Q: A glutamate sits on a loop of the target, a diamine N-acetyltransferase from Eubacteriales, just ahead of a helix bearing two isoleucines. How does the starting minibinder meet this site?

Target: MITEGDINIRTIEERDLKVIYEFNSQKTRGNYQEFQFESFRKLQLEYEKDGFCSSEFQILNVEKKEDQTIGLLYLSFYRQGIVRIGLVLSSDNCNKGNGTVVLNLIVKYIFENYPIVRIEADTDVENIIAQKVLQKAGFLREGTLRKYRYHHGTYHDSYIYSIIK

Starting binder: MTQEEQEEAAEAFLEKLEEAGEVKDVEEQKDNDGDVLAYRFIHNGKVYHLLLMDDGSLKLTNRDGMVKATPENLEEQLEKLAAQ

Backbone model:
């Protein structure tokens, strides 16, 4: 468990699977991410493989106060020296400074504990909140990923951001 | 700047350029509390965002880049960004 103020980041436990399942909703995915039905049983089977904690991929619980899940972090170790991250916060916890705290905390953790020199994130070109969070956490915009994500009936461009050790 | 000062500066800039035909399709983007986060607009066929930053500063961005701006240099920074 890593901590900053009242924000904790930890591995997924079996009790979290219901919360993860409930986070897969049209409201939580919002205007800038794809939403597709996923079964709770499939989520359980995937958890049973490696607890969402493998050398290639991690899902981490973001909680505020005692056992209050406010979001999920996704880490993809897809290339030596590089990790791609995603952050989903519940709507009640968006645009309240939580995203910046979480990013600062996970960036510090990754750079201190892994042989990683580059952390990447992408967000929709219209997602102003996410862009501000990335910028405030010290990420620099490197380019535009054209027609990168399909959601809400069409393909959307993303900005790709990075932070270097 | 305060949020209100940022909005006043952004609106004055966009209103001037819209009247001059340099900017069109101006749209406010707001958070869930109704506070303006950015102004989206078209300039010379490209989409831009004028971002109202939490520290009171302004930023201007398009698909090719991003620049810091002040109320006094917004037009200069728009042209600098447009030339990239």
């Amino acid at each position: 468990m890593i901590t900053e103020g009242d924000i904790n980041i930890r591995t997924i436990e079996e009790r979290d699977l219901k919360v993860i399942y409930e986070f897969n909703s049209q409201k939580t995915r919002g205007n800038y991410q794809e939403f597709q039905f996923e079964s709770f049983r499939k989520l359980q089977l995937e958890y049973e493989k490696d607890g969402f904690c493998s050398s290639e991929f991690q899902i981490l619980n973001v909680e505020k106060k005692e056992d209050q899940t406010i979001g999920l972090l996704y880490l993809s170790f897809y290339r030596q020296g590089i990790v791609r991250i995603g952050l989903v916060l519940s709507s009640d916890n968006c645009n309240k400074g939580n995203g910046t705290v979480v990013l600062n905390l996970i960036v510090k953790y990754i750079f201190e504990n892994y042989p990683i020199v580059r952390i990447e994130a992408d967000t929709d070109v219209e997602n102003i909140i996410a862009q501000k969070v990335l910028q405030k956490a010290g990420f620099l915009r490197e380019g535009t990923l054209r027609k990168y994500r399909y959601h809400h009936g069409t393909y959307h461009d993303s900005y790709i951001y990075s932070i270097i050790k | 700047m305060t949020q209100e000062e940022q909005e006043e500066a952004a609106e004055a800039f966009l209103e001037k350029l819209e009247e001059a035909g340099e900017v069109k399709d101006v749209e406010e983007q707001k958070d869930n509390d109704g506070d303006v986060l950015a102004y989206r607009f078209i300039h010379n066929g490209k989409v831009y965002h004028l971002l109202l930053m939490d520290d009171g500063s302004l930023k201007l961005t398009n698909r090719d880049g991003m620049v810091k701006a002040t109320p006094e240099n917004l037009e200069e920074q728009l042209e600098k960004l447009a030339a990239q």

A: All structures and outcomes here are computed, not measured. The binder's strands face that glutamate, Glu126, and the target's helical Ile128, Ile129 and Lys132. Its loops reach target residues including Asn95, Lys136 and Arg141.

Q: Binder Met53, on the third strand, rests against target Lys132. Should M53D bind worse than the starting design?

A: No, it is predicted to bind better, and it becomes the best design so far. Asp53 only grazes Lys132, and binder Met66 loses its packing against target Arg141. A negative charge may suit the nearby target lysines, though no new contact explains the gain.

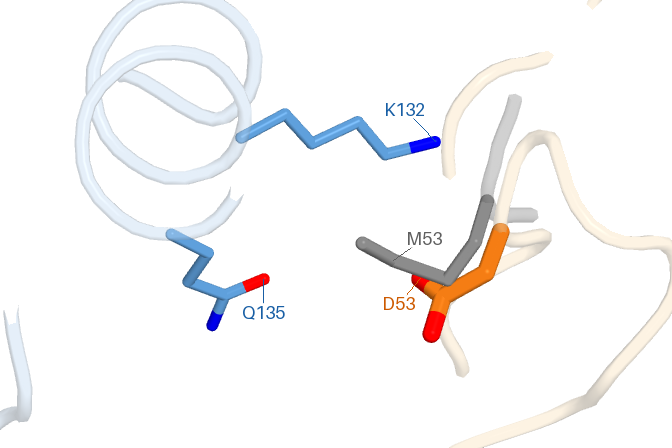
M53D near target Lys132 and Gln135, with the old side chain gray, the new one orange and target residues blue. The close-ups each come from a single predicted structure, whose polar contacts are dashed; the description keeps to bonds found in a majority of the models.

Q: Binder His49, on the same strand, hydrogen-bonds to target Glu126 and leans on Ile128. How does H49N affect the bound state?

A: The modelled bound state is greatly destabilised, so His49 stays. No reliable pose emerges. Asparagine can form hydrogen bonds, but may be too short to serve both partners.

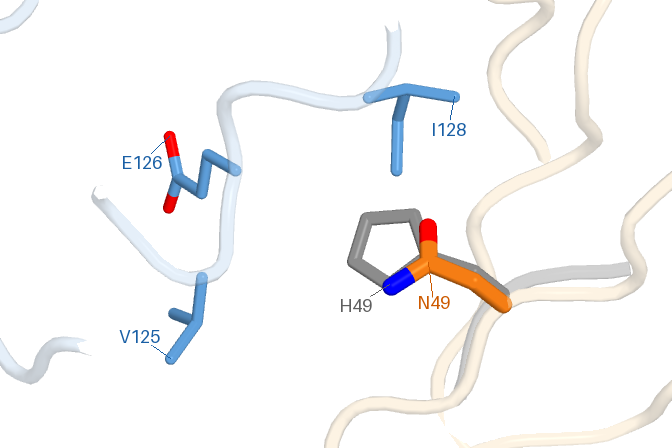
H49N beside target Val125, Glu126 and Ile128.

Q: Does H49F, with a different ring beside those partners, improve affinity?

A: No, predicted affinity drops, and the binder's placement is uncertain. Phenylalanine offers a ring for packing, but its inability to hydrogen-bond to Glu126 may be the cost.

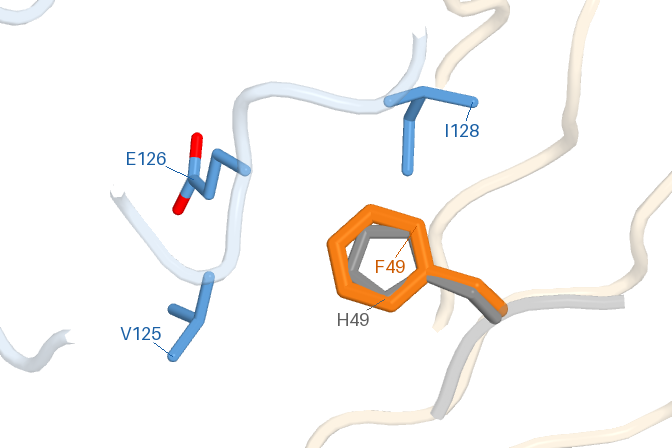
H49F beside target Val125, Glu126 and Ile128.

Q: Binder Arg40, on the second strand, lies against target Glu126 and forms a salt bridge with it. What's the verdict on R40Y?

A: Unfavorable: much weaker predicted binding. There is no trustworthy pose to inspect, but tyrosine lacks the positive charge that probably holds this strand to the glutamate.

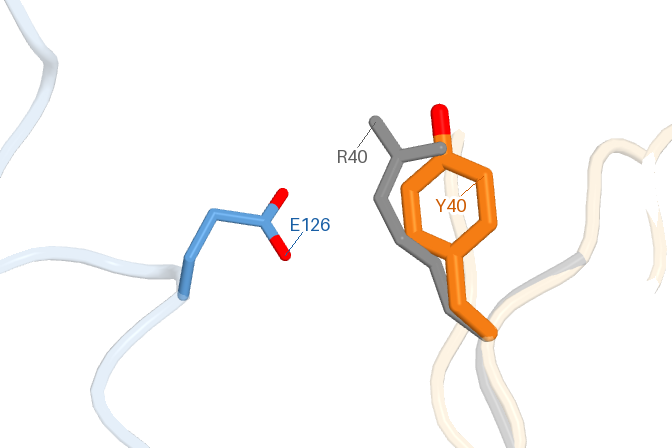
R40Y laid onto the earlier design's pose, with target Glu126.

Q: Would R40L, replacing the same salt-bridging arginine, bind less well than the best design so far?

A: Yes, it is expected to bind far less well. Its pose is also unresolved. Leucine has neither a charge nor a side-chain hydrogen-bond donor, so it presumably makes a poor neighbor for a carboxylate.

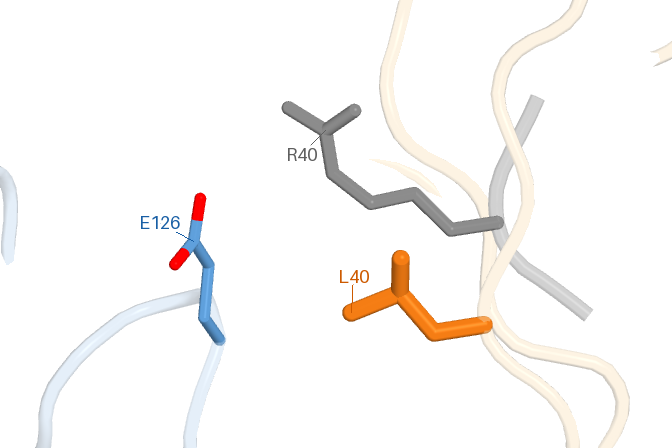
R40L beside target Glu126.

Q: Back at binder His49, which touches target Glu126 and Ile128, tell me if H49I compromises binding.

A: Yes, predicted binding is severely compromised, with no dependable pose. Taken with asparagine and phenylalanine, this suggests that histidine fits because it combines a flat ring with hydrogen bonding.

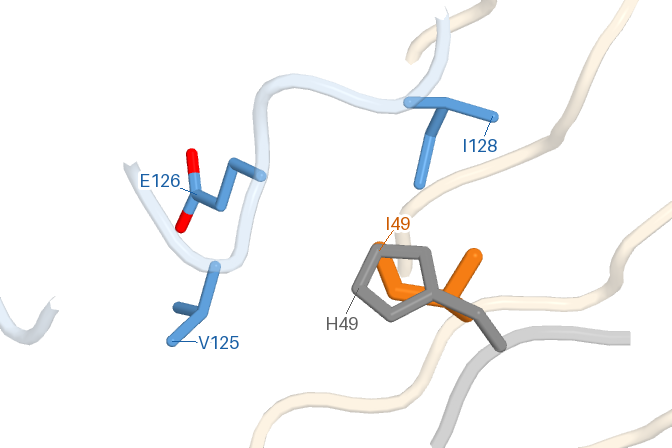
H49I beside target Val125, Glu126 and Ile128.

Q: Binder Gly65, in a loop, makes a backbone hydrogen bond to target Arg141. Should G65Y bind worse than the best design so far?

A: Yes, the prediction is worse, and its contacts cannot be assigned with confidence. Glycine allows backbone shapes that other residues resist, and this loop may need one.

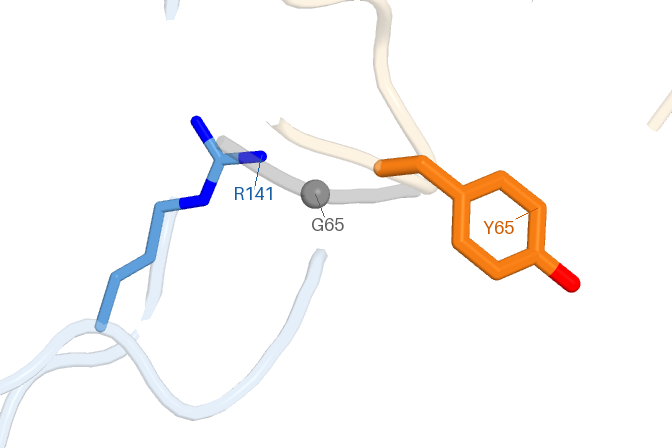
G65Y beside target Arg141.

Q: Binder Thr61, on the fourth strand, hydrogen-bonds to target Arg141. What does T61D do to the bound state?

A: The computed bound state is stabilised, so T61D joins M53D. Asp61 forms a salt bridge with Arg141, and that charge pairing is the likely benefit. Other contacts shift too: binder Leu37 packs against target Lys132, and binder Arg63 meets target Val125 and pairs with Glu126. Hydrogen bonds disappear from binder Gln29 to Glu126, and from the binder's Asn62 and Gly65 backbones to Arg141.

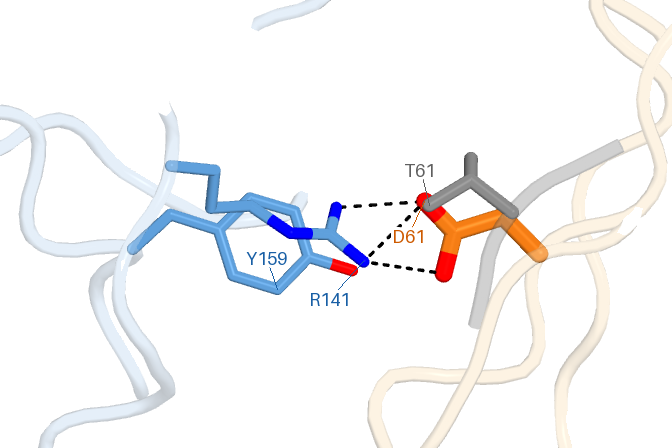
T61D with target Arg141 and Tyr159.

Q: Binder Met66, in a loop, now only brushes target Arg141. Does M66P improve affinity?

A: Yes, predicted affinity improves, and the edit is kept. Pro66 hardly touches Arg141 either. However, binder Asn32 gains a hydrogen bond to the backbone of target Cys94, and the backbone of binder Asn62 bonds to target Arg141 and Tyr159. Binder Arg63 gives up its contacts with target Val125, Glu126 and Thr144. Proline restricts the backbone, so it may act indirectly by setting the loop's shape.

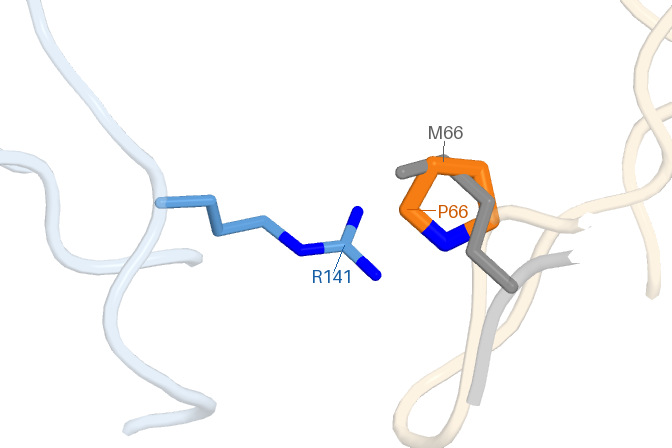
M66P beside target Arg141.

Q: Binder Arg40 still pairs with target Glu126. What's the verdict on R40A?

A: Unfavorable: much weaker binding is predicted. Ala40 scarcely reaches the glutamate. Since a small residue fails along with bulky ones, the missing salt bridge is a likelier explanation than crowding.

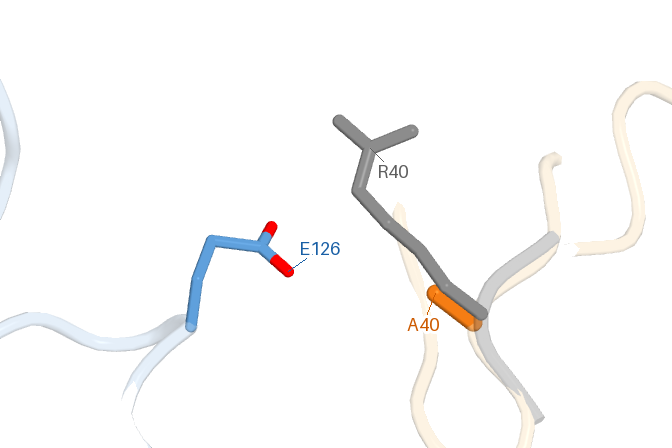
R40A beside target Glu126.

Q: Binder Gln29, on the first strand, now hydrogen-bonds to the backbone of target Glu126. Would Q29L bind less well than the best design so far?

A: Yes, less well by prediction. Leu29 makes only glancing contact with target Glu126 and Ile128, apparently too little to repay the lost hydrogen bond.

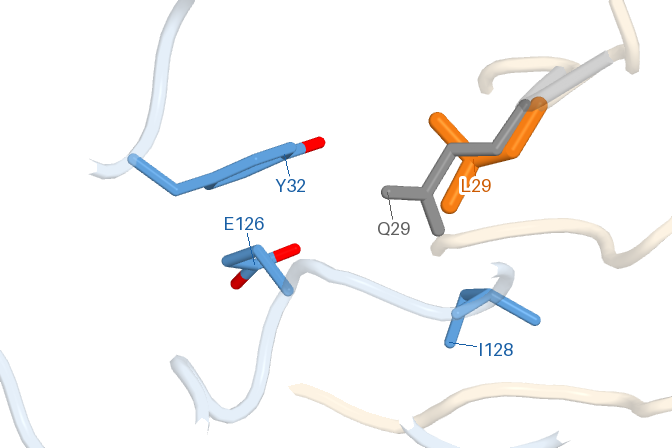
Q29L with target Tyr32, Glu126 and Ile128.

Q: Binder Leu37, on the second strand, nestles against target Ile128, Ile129 and Lys132. Tell me if L37F compromises binding.

A: Yes, modelled binding is badly compromised. Phe37 still contacts both isoleucines and makes a backbone hydrogen bond to Lys132, but binder Gln29 and Asn32 lose their bonds to the target backbone at Glu126 and Cys94. The larger ring may nudge neighboring parts of the binder out of position.

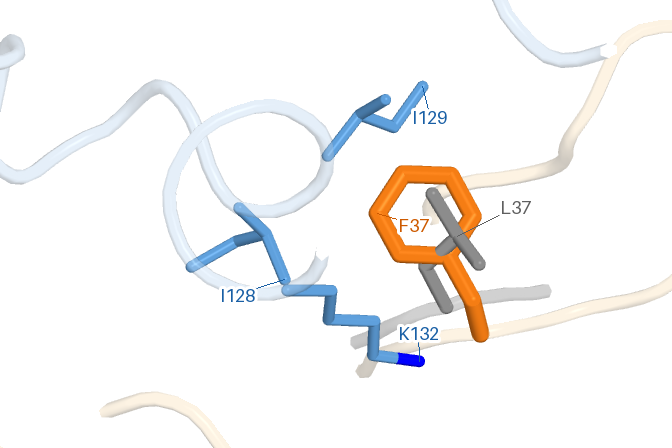
L37F with target Ile128, Ile129 and Lys132.

Q: Binder Leu52, on the third strand, has only marginal contact with target Lys132. Should L52F bind worse than the best design so far?

A: Yes, it is expected to bind worse. Phe52 makes a backbone hydrogen bond to Lys132, binder Asp31 meets target Asn95, and binder Arg63 leaves target Arg146 for Tyr159. Against that, binder Asn62 loses its backbone bonds to target Arg141 and Tyr159. Those losses may outweigh the gains, but the contacts give no clear explanation.

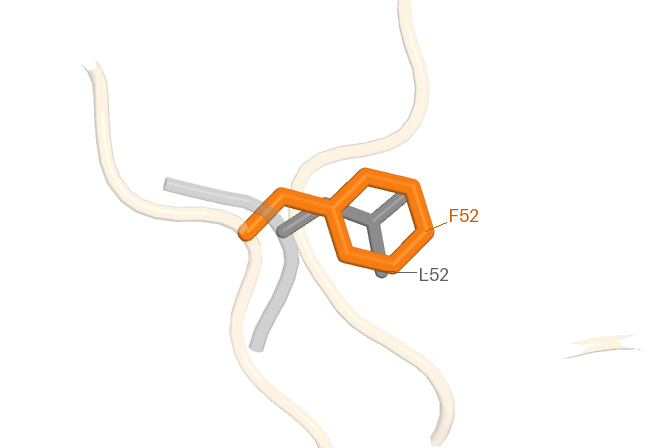
L52F, with no target residue close enough to be drawn.

Q: How does Q29F, replacing the binder glutamine that bonds to the backbone of target Glu126, affect the bound state?

A: The predicted bound state is destabilised. Phe29 merely skims target Tyr32 and Ile128, and binder Leu51 loses its packing against Ile128. As with leucine, a nonpolar side chain seems to surrender a hydrogen bond for little in return.

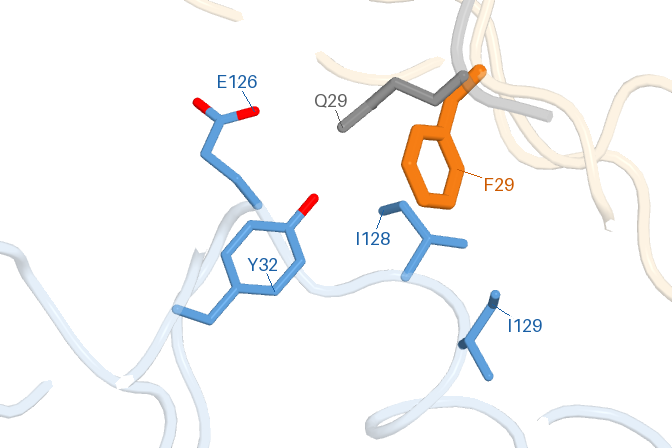
Q29F with target Tyr32, Glu126, Ile128 and Ile129.

Q: In the best design so far, binder Gly65 again has its backbone bond to target Arg141. Does G65T improve affinity?

A: No, computed affinity drops. Thr65 only grazes Arg141, binder Asn62 loses its backbone bonds to the target, and binder Leu51 comes away from target Ile128. Binder Arg63 regains target Val125, Glu126 and Thr144, without rescuing the variant. Like tyrosine, threonine may disturb a loop shape that depends on glycine.

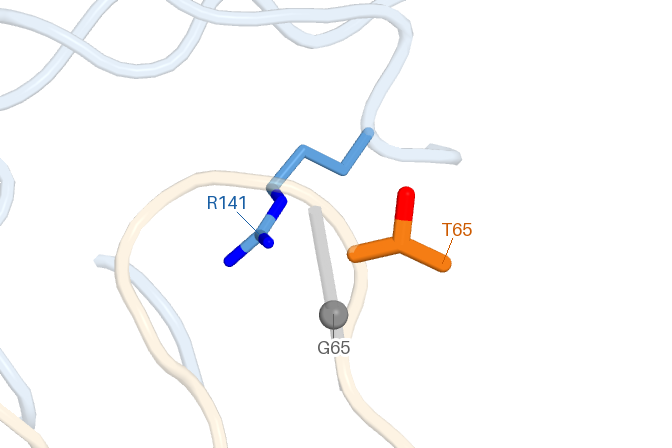
G65T beside target Arg141.

Q: Binder Asn32, in a loop, hydrogen-bonds to the backbone of target Cys94. What's the verdict on N32D?

A: Indifferent: no real change in predicted binding, so Asn32 stays. Asp32 sits loosely by target Cys94 and Asn95 without that bond, which suggests the bond contributes little.

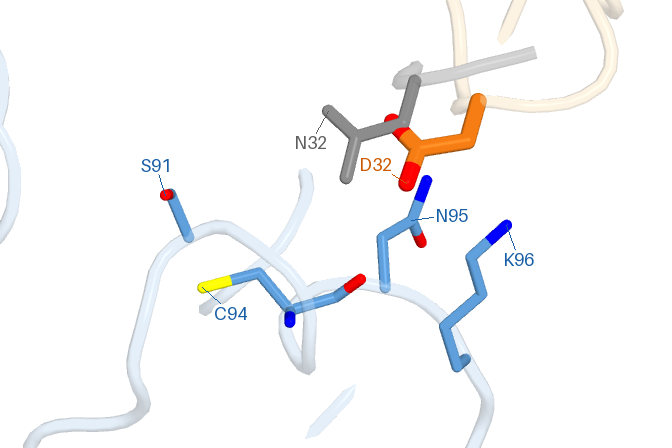
N32D with target Ser91, Cys94, Asn95 and Lys96.

Q: R40Q puts a long, neutral, polar side chain in place of the binder arginine paired with target Glu126. Would it bind less well?

A: Yes, far less well in the prediction. Gln40 still lies against Glu126, but the salt bridge is gone. Binder His49 also loses its bond to Glu126, and binder Leu51 its packing on target Ile128. Every replacement tried here removes the positive charge, which probably matters more than contact alone.

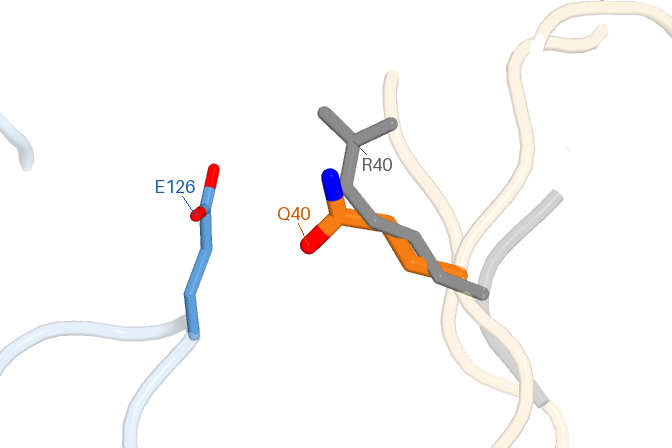
R40Q beside target Glu126.

Q: Binder Arg63, in a loop, lies close to the likewise positive target Arg146. Tell me if R63A compromises binding.

A: It doesn't; it strengthens predicted binding, and the edit is kept. Ala63 makes only faint contact with target Arg141, Thr144 and Tyr159, so the gain probably comes from relieving charge repulsion.

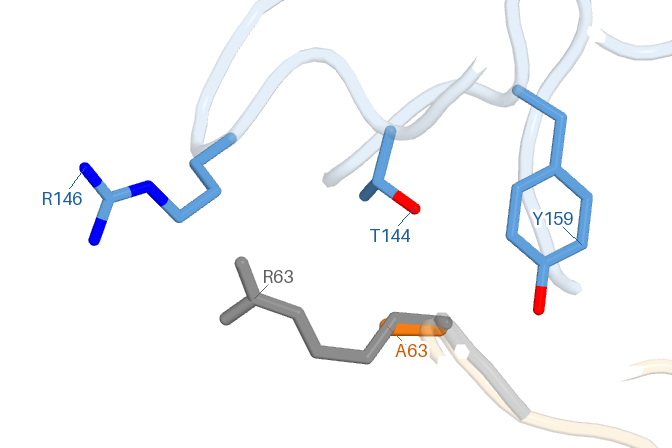
R63A with target Thr144, Arg146 and Tyr159.

Q: Which design is best overall?

A: M53D+T61D+R63A+M66P, which has a confidently modelled interface and is predicted to bind far better than the start.

Final binder: MTQEEQEEAAEAFLEKLEEAGEVKDVEEQKDNDGDVLAYRFIHNGKVYHLLLDDDGSLKLDNADGPVKATPENLEEQLEKLAAQ

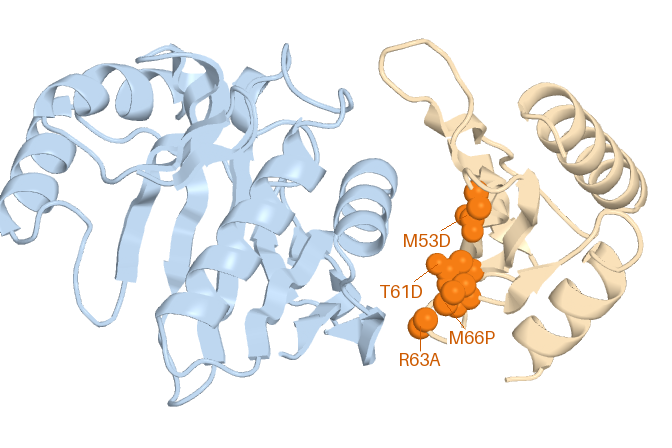
The final complex, with the target pale blue, the binder pale orange and the side chains changed by M53D+T61D+R63A+M66P as orange spheres.

Q: What does this target want from a binder?

A: The predictions favor surrounding target Glu126 with polar partners: binder Arg40 for a salt bridge, His49 for a hydrogen bond and packing, and Gln29 for a bond to its backbone. Beside these, binder Leu37, Ala38 and Leu51 cover target Ile128 with aliphatic side chains, though only Leu37 is tested by an edit.

Toward the target's basic residues, they favor acids. Binder Asp61 pairs with target Arg141, and binder Asp54 with target Lys132 and Lys136, with binder Asp53 alongside. In the binder loop whose Asn62 and Gly65 backbones hold Arg141, they favor alanine at 63, glycine at 65 and proline at 66.

They disfavor removing the charge at binder position 40, replacing His49, making position 29 nonpolar, placing phenylalanine at 37 or 52, adding a side chain at 65, and leaving a positive charge near target Arg146.